# Nanobody variants against a Bacillaceae sporulation protein

Target, a sporulation protein from Bacillaceae (possibly one domain of it): MDQSLTYLQEVLSNYTEEIDAIRDIDEKISTNQYPSENLFSRDLDEEESRILREIILKEIHHANESGDHERGYQLHEVYELLY

Starting nanobody, numbered sequentially along the chain: ELQLVESGGGLVQAGGSLTVSCAASGFAGNIIAMGWSRQAPGKERELVAAIEVGFGTTYADTVKGRFTISRDNAKNTLYLQMNSLKPEDTAMYYCAARDLTVDEDPDDPFNYWGQGTQVTVSG

This is the structural model for those sequences.
């Protein structure tokens, strides 16, 4: 699996027990086995993209504040593809 | 549609304790954050405490150590336990929630608000 998508799934795992919409997105990633973050982003509808942008942006800020810049970089790679 | 109903407000003497509650009704499967804000007459609304999925709890500096936010996930009920109350805690207390699936302005952290419950601290 693409390294950026691996970081994304780790992020989503914090939400899947409680948040239906995020669980559905996580299942999409697990089921479709996307080879790249670009192909994943193309398979998102407008609502899914908006949801991910909100979550990923918060997680990028948290990663950078905590000094985990690799995590911040990998999440930013996905964030740049969301519309 | 998600609805938030606060209860438990009232009059309490300085140094006392009070718990306010917020019942969420409607579909809550995408509530990513809930919190309490308060507004005193002539002041701006301020965030008091929040629970955010993935990040835990946050508190305003003015209430840290005295107030405790909690959520009963099974009942979709949010609580604010207020101890060591002071006259400056007097305000209308509003329950708020962020439903992740509702298109809202990204500058507004909450997109559902209750009607408020008045907390008055005398003395």
């Amino acid at each position: 699996m693409d390294q950026s998508l691996t970081y994304l799934q780790e992020v989503l795992s914090n939400y899947t027990e409680e948040i239906d919409a995020i669980r559905d997105i996580d299942e999409k990633i697990s089921t479709n086995q996307y080879p790249s973050e670009n192909l994943f982003s193309r398979d998102l509808d407008e609502e899914e993209s908006r949801i991910l942008r909100e979550i990923i942006l918060k997680e990028i800020h948290h990663a950078n504040e905590s000094g985990d810049h690799e995590r911040g970089y990998q999440l930013h790679e996905v964030y740049e593809l969301l519309y | 549609e998600l609805q938030l109903v606060e209860s438990g407000g009232g009059l309490v003497q300085a140094g006392g304790s009070l718990t306010v509650s917020c019942a969420a009704s409607g579909f809550a499967g995408n509530i990513i954050a809930m919190g309490w804000s308060r507004q005193a007459p002539g002041k701006e609304r301020e965030l008091v405490a929040a629970i955010e999925v993935g990040f835990g709890t946050t508190y305003a500096d003015t209430v840290k150590g005295r107030f405790t936010i909690s959520r009963d996930n099974a009942k979709n009920t949010l609580y604010l336990q207020m101890n060591s109350l002071k006259p400056e805690d007097t305000a209308m207390y509003y329950c708020a929630a962020r439903d992740l699936t509702v298109d809202e302005d990204p500058d507004d952290p909450f997109n559902y608000w209750g009607q408020g419950t008045q907390v008055t601290v005398s003395g």

All structures and binding effects described here are computed predictions, not laboratory measurements.

## CDR1, CDR2 and their neighbours

Trial 1. If you try V53M with V102D in the binder, what outcome do you anticipate?

Prediction: A large decline in binding. In the parent, Val53 rests against target Tyr15, Glu18 and Ile19, while Val102 only grazes target Arg50. The variant cannot be placed reliably on the target. The longer methionine may fit poorly, but its effect cannot be separated from that of the new charge.

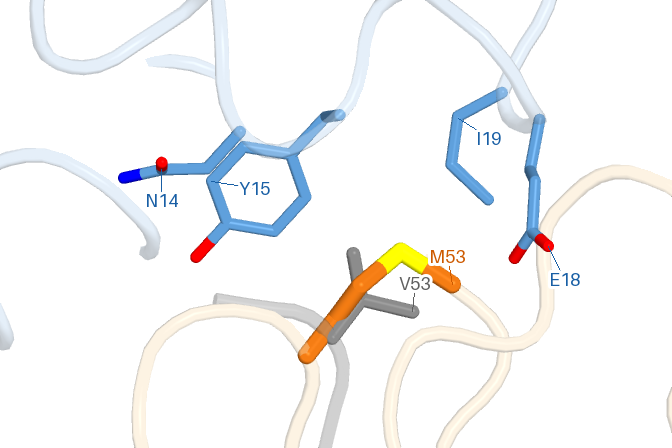
V53M beside target Tyr15, Glu18 and Ile19, with the old side chain gray, the new one orange and target residues blue. In every panel, a dashed line is a polar contact in that particular model; the discussion ignores those that don't recur across predictions.

Trial 2. How do G29D and N30I change predicted affinity?

Prediction: They probably lower it sharply, and no dependable complex emerges. The parent's Gly29 makes a backbone-to-backbone hydrogen bond with target Asp20, and its Asn30 bonds to the backbone of target Asp20 and Ala21. Isoleucine's side chain cannot form such bonds, and the new aspartate may repel Asp20.

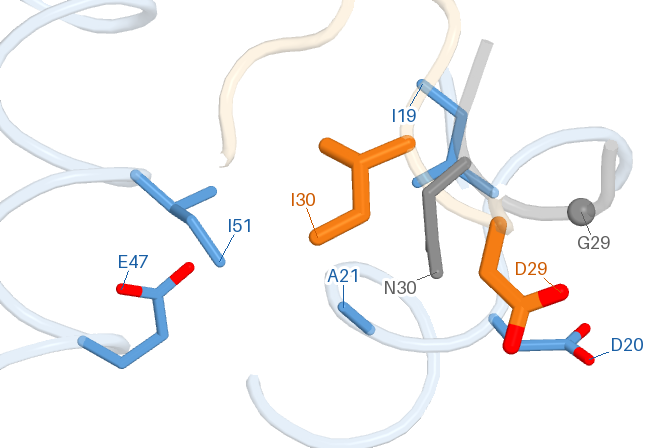
N30I and G29D near target Ile19, Asp20 and Ala21.

Trial 3. With V53T, L100M and D103Y, is the binder expected to become less sticky?

Prediction: Yes, less sticky. Binder Thr53 trades contact with target Ile19 for a hydrogen bond to Glu18. Like the leucine it replaces, binder Met100 meets target Ile22, Ile51 and Ile55; it adds Ile19 but loses Glu54 and a backbone hydrogen bond to Arg50. Binder Tyr103 gives up the aspartate's salt bridge to Arg50, and binder Phe55 leaves target His62. Any of these losses could contribute.

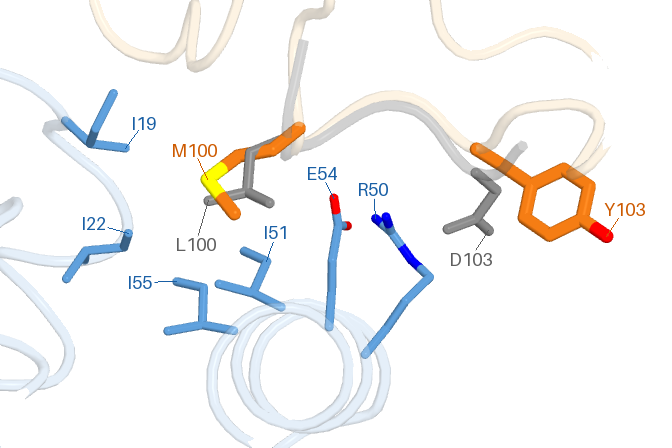
L100M and D103Y with target Ile22, Arg50, Ile51 and Ile55.

Trial 4. True or false: G29I with E52Q strengthens predicted binding.

Prediction: False; binding gets much weaker, with no trustworthy pose. The parent's Glu52 forms a salt bridge with target Lys58, which neutral glutamine cannot reproduce. Replacing glycine with branched isoleucine may also disturb the backbone bond to target Asp20.

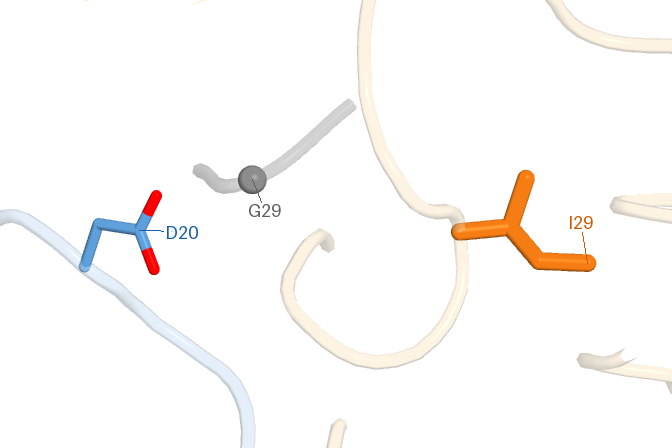
G29I near target Asp20, with the variant laid onto the parent's pose.

Trial 5. What would you anticipate from N30R together with R98Y?

Prediction: A steep decline in binding. In the parent, Asn30 holds the target backbone at Asp20 and Ala21, and Arg98 forms a salt bridge with target Glu54. Both interactions are plausibly disrupted, although the variant's position is too uncertain to show new contacts.

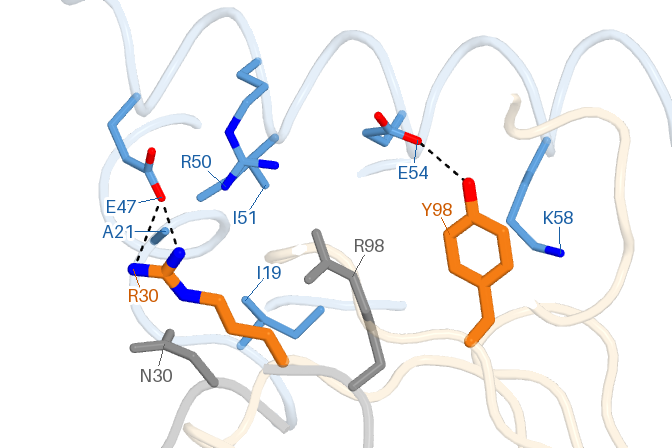
N30R and R98Y with target Ala21, Arg50 and Glu54.

## Around target Arg50 and Asp20

Trial 6. How does R98M alone change predicted affinity?

Prediction: It probably lowers it greatly, leaving no reliable pose. Binder Arg98 lies near the like charge of target Arg50 but pairs with target Glu54. Uncharged methionine removes both repulsion and attraction, and the result suggests that the attraction matters more.

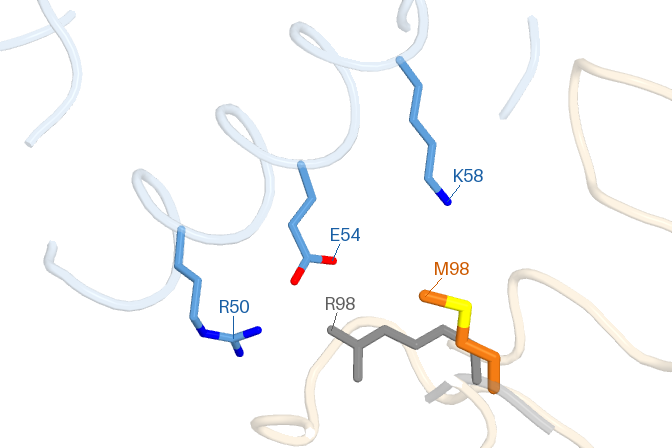
R98M near target Arg50, Glu54 and Lys58.

Trial 7. Do G29L and N30D make the modelled binder less sticky?

Prediction: Yes, it is less sticky. Binder Leu29 loses glycine's bond to target Asp20. Binder Asp30 keeps the hydrogen bonds to the target backbone and touches Ile19, but brings a negative charge close to Asp20. The binder's CDR3 also loosens: Leu100 leaves target Glu54 and Ile55, and Thr101 loses its backbone bond to target Arg50.

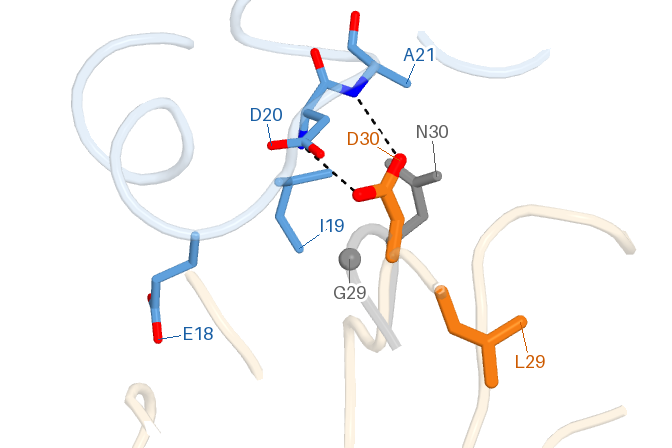
N30D and G29L beside target Ile19, Asp20 and Ala21.

Trial 8. True or false: D103P strengthens computed binding.

Prediction: True, binding improves, and this variant becomes the parent. Binder Asp103 both leans on target Arg50 and forms a salt bridge with it, whereas Pro103 keeps only the packing. The contacts do not explain the gain. Proline restricts the backbone, so it may steady CDR3 in a suitable shape.

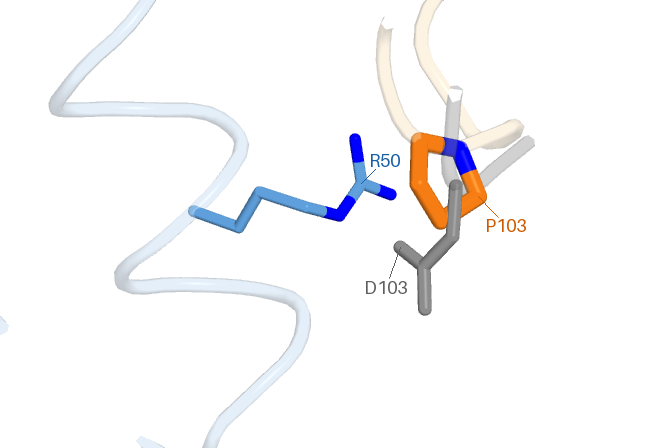
D103P beside target Arg50.

## The target's isoleucine patch and its rim

Trial 9. If you try L100H, what do you expect for binding?

Prediction: A large decline, with no convincing bound arrangement. The parent's Leu100 nestles against target Ile22, Ile51, Ile55 and Glu54. This mostly hydrophobic surface probably suits an aliphatic side chain much better than histidine's flat, polar ring.

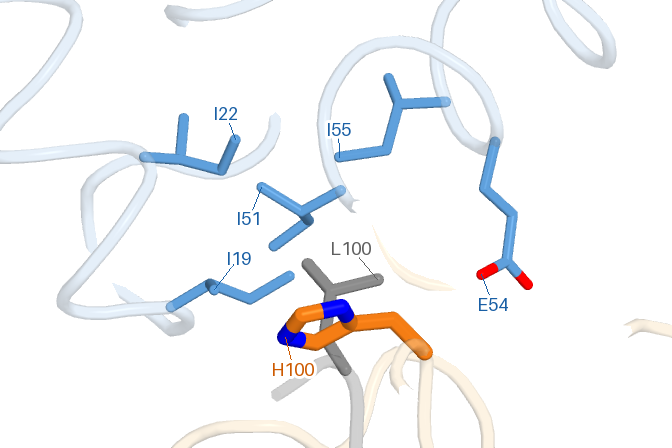
L100H among target Ile22, Ile51, Glu54 and Ile55.

Trial 10. How do G29L, I32F and T101H change expected affinity?

Prediction: They probably lower it severely. In the parent, Gly29 and Thr101 bond through their backbones to target Asp20 and Arg50 respectively, and Ile32 touches target Tyr15. All three replacements are larger, so crowding is plausible, but there is no dependable pose and no single mutation can be blamed.

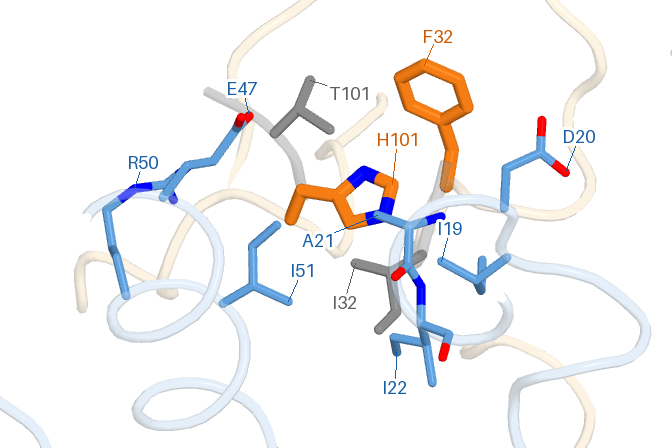
T101H and I32F laid onto the parent's pose, with target Ile19, Glu47, Arg50 and Ile51.

Trial 11. With L100E and T101E, is the binder predicted to become less sticky?

Prediction: Yes, far less sticky, and its placement becomes uncertain. Both parent residues make backbone hydrogen bonds to target Arg50, and Leu100 also covers the target's isoleucines. Burying a glutamate there would probably be costly, though the pair is only tested together.

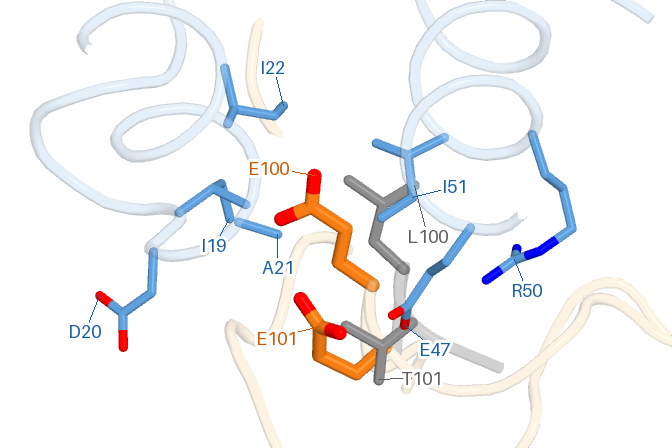
L100E and T101E laid onto the parent's pose, near target Ile22, Arg50 and Ile51.

Trial 12. True or false: combining E52D, F55E and E104D strengthens modelled binding.

Prediction: False; binding gets far weaker. The binder's shorter Asp52 loses the salt bridge to target Lys58, and its Glu55 keeps none of phenylalanine's packing against target Lys58, Glu59 and His62. Binder Asp104, like the glutamate before it, remains near the negative target Glu54. A new salt bridge from binder Arg71 to target Glu18 apparently cannot compensate.

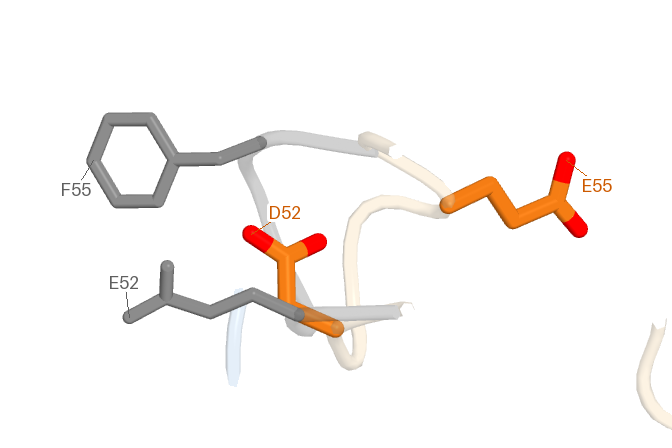
F55E and E52D, with the parent laid onto the new pose and no target residue close enough to draw.

## Around target Tyr15 and Glu54

Trial 13. What outcome would you anticipate from I32L with N111D?

Prediction: An improvement in binding, and both mutations pass into the parent. Binder Ile32 touches only target Tyr15 going into this trial, whereas Leu32 also reaches Ile55. Binder Asn30 gains contact with target Ile19. Binder position 111 has no stable contact before or after, so leucine's different branching is the likelier explanation, though it is not isolated.

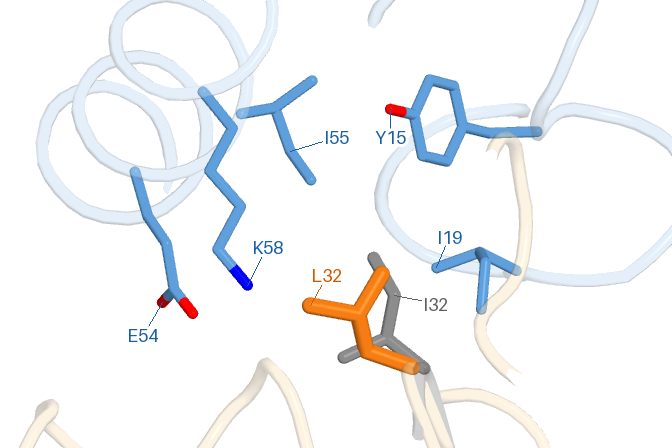
I32L near target Tyr15, Ile19 and Ile55.

Trial 14. How do A33R, V53I and G54A change predicted affinity?

Prediction: They probably raise it, and all three are carried forward. Binder Ile53 retains valine's contacts with target Tyr15, Glu18 and Ile19, while binder Ala54 settles against Tyr15, which glycine only brushes. Binder Arg33 approaches the like charge of target Lys58, where alanine has no lasting contact. Fuller packing may outweigh that repulsion, but the individual contributions are unknown.

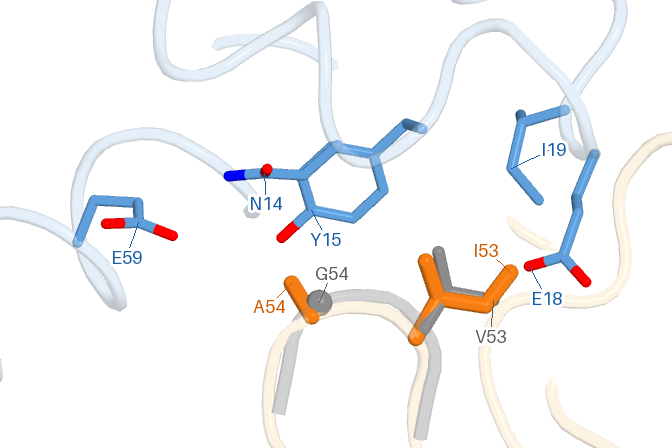
V53I and G54A beside target Tyr15, Glu18 and Ile19.

Trial 15. Should R98Y with P103D be expected to make the binder less sticky?

Prediction: Yes, less sticky. Binder Tyr98 replaces the salt bridge to target Glu54 with a hydrogen bond and packing. Binder Asp103 only skims target Arg50, against which proline rests. The binder also loses Asn30's contact with target Ile19 and Val102's backbone bond to Arg50, although its Arg71 gains a salt bridge with target Glu18.

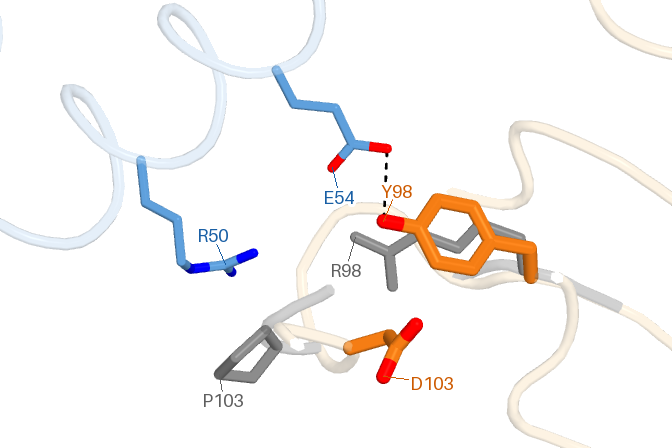
R98Y and P103D near target Arg50 and Glu54.

Trial 16. True or false: R98I strengthens predicted binding.

Prediction: False; binding weakens greatly, and no credible complex remains. Isoleucine cannot replace the parent's salt bridge with target Glu54. As with methionine, a nonpolar side chain seems to leave that acid without a needed partner.

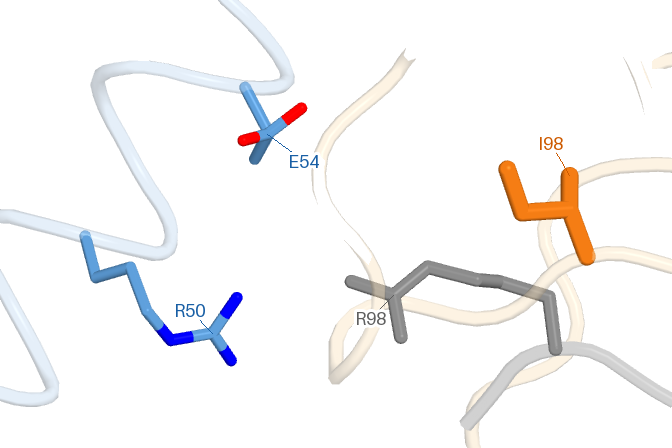
R98I beside target Arg50 and Glu54.

Trial 17. If you try R98Y by itself, what do you anticipate?

Prediction: A decline in binding, even with Pro103 retained in the binder. Tyrosine again exchanges the salt bridge for a hydrogen bond and packing with target Glu54. Binder Leu100 loses touch with Glu54, and binder Val102 loses its bond to target Arg50. The surviving polar contact may explain why tyrosine costs less than methionine or isoleucine.

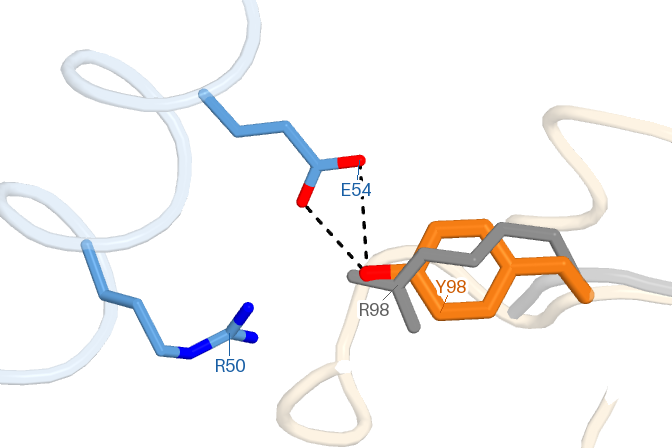
R98Y beside target Arg50 and Glu54.

Trial 18. How does I53T change computed affinity?

Prediction: It probably leaves it about the same, and the parent is kept. Binder Thr53 still meets target Tyr15 and Glu18, losing Ile19 but adding a hydrogen bond to Glu18. Binder Phe55 also gains contact with target Glu59. The gains and the loss appear to balance.

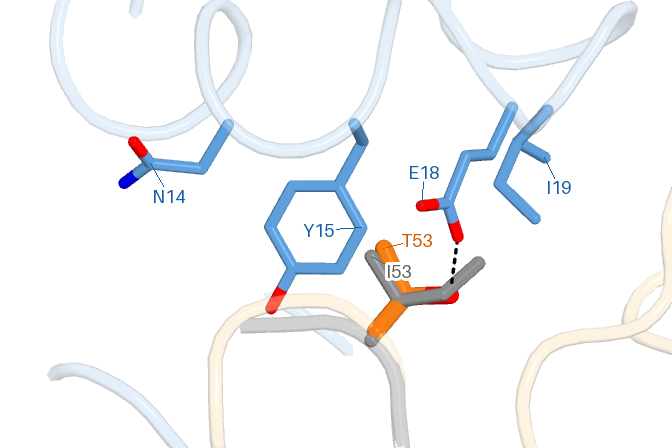
I53T near target Tyr15, Glu18 and Ile19.

## What this target wants from a binder

The best design comes from trial 14 and carries I32L, A33R, V53I, G54A, D103P and N111D. It is predicted to bind far better than the starting nanobody, with a confidently modelled interface.

Final sequence: ELQLVESGGGLVQAGGSLTVSCAASGFAGNILRMGWSRQAPGKERELVAAIEIAFGTTYADTVKGRFTISRDNAKNTLYLQMNSLKPEDTAMYYCAARDLTVPEDPDDPFDYWGQGTQVTVSG

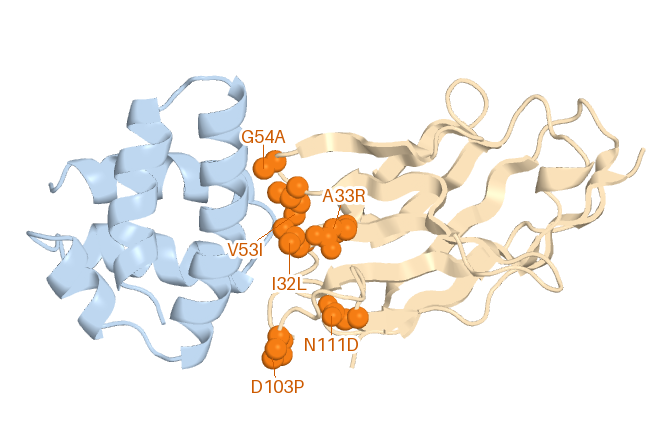
The whole final complex, with the target pale blue, the binder pale orange and side chains that differ from the start as orange spheres.

The predictions most clearly favor three CDR3 residues in the binder: aliphatic Leu100 on the target's isoleucine patch, positive Arg98 opposite target Glu54, and proline over aspartate at 103, beside target Arg50. That arginine also bonds to the binder's backbone from 100 to 102.

Around target Tyr15, they favor modest hydrophobic side chains, namely binder Leu32, Ile53 and Ala54, with threonine tolerated at 53. Combined mutations also suggest keeping the binder's small Gly29 and neutral, polar Asn30 by target Asp20, its acidic Glu52 opposite target Lys58, and its aromatic Phe55 against target Lys58 and His62.

The predictions argue against uncharged replacements at binder position 98 and polar or charged ones at 100. Less directly, they disfavor bulk at 29, added negative charge near target Asp20, and a shorter or neutral side chain at 52.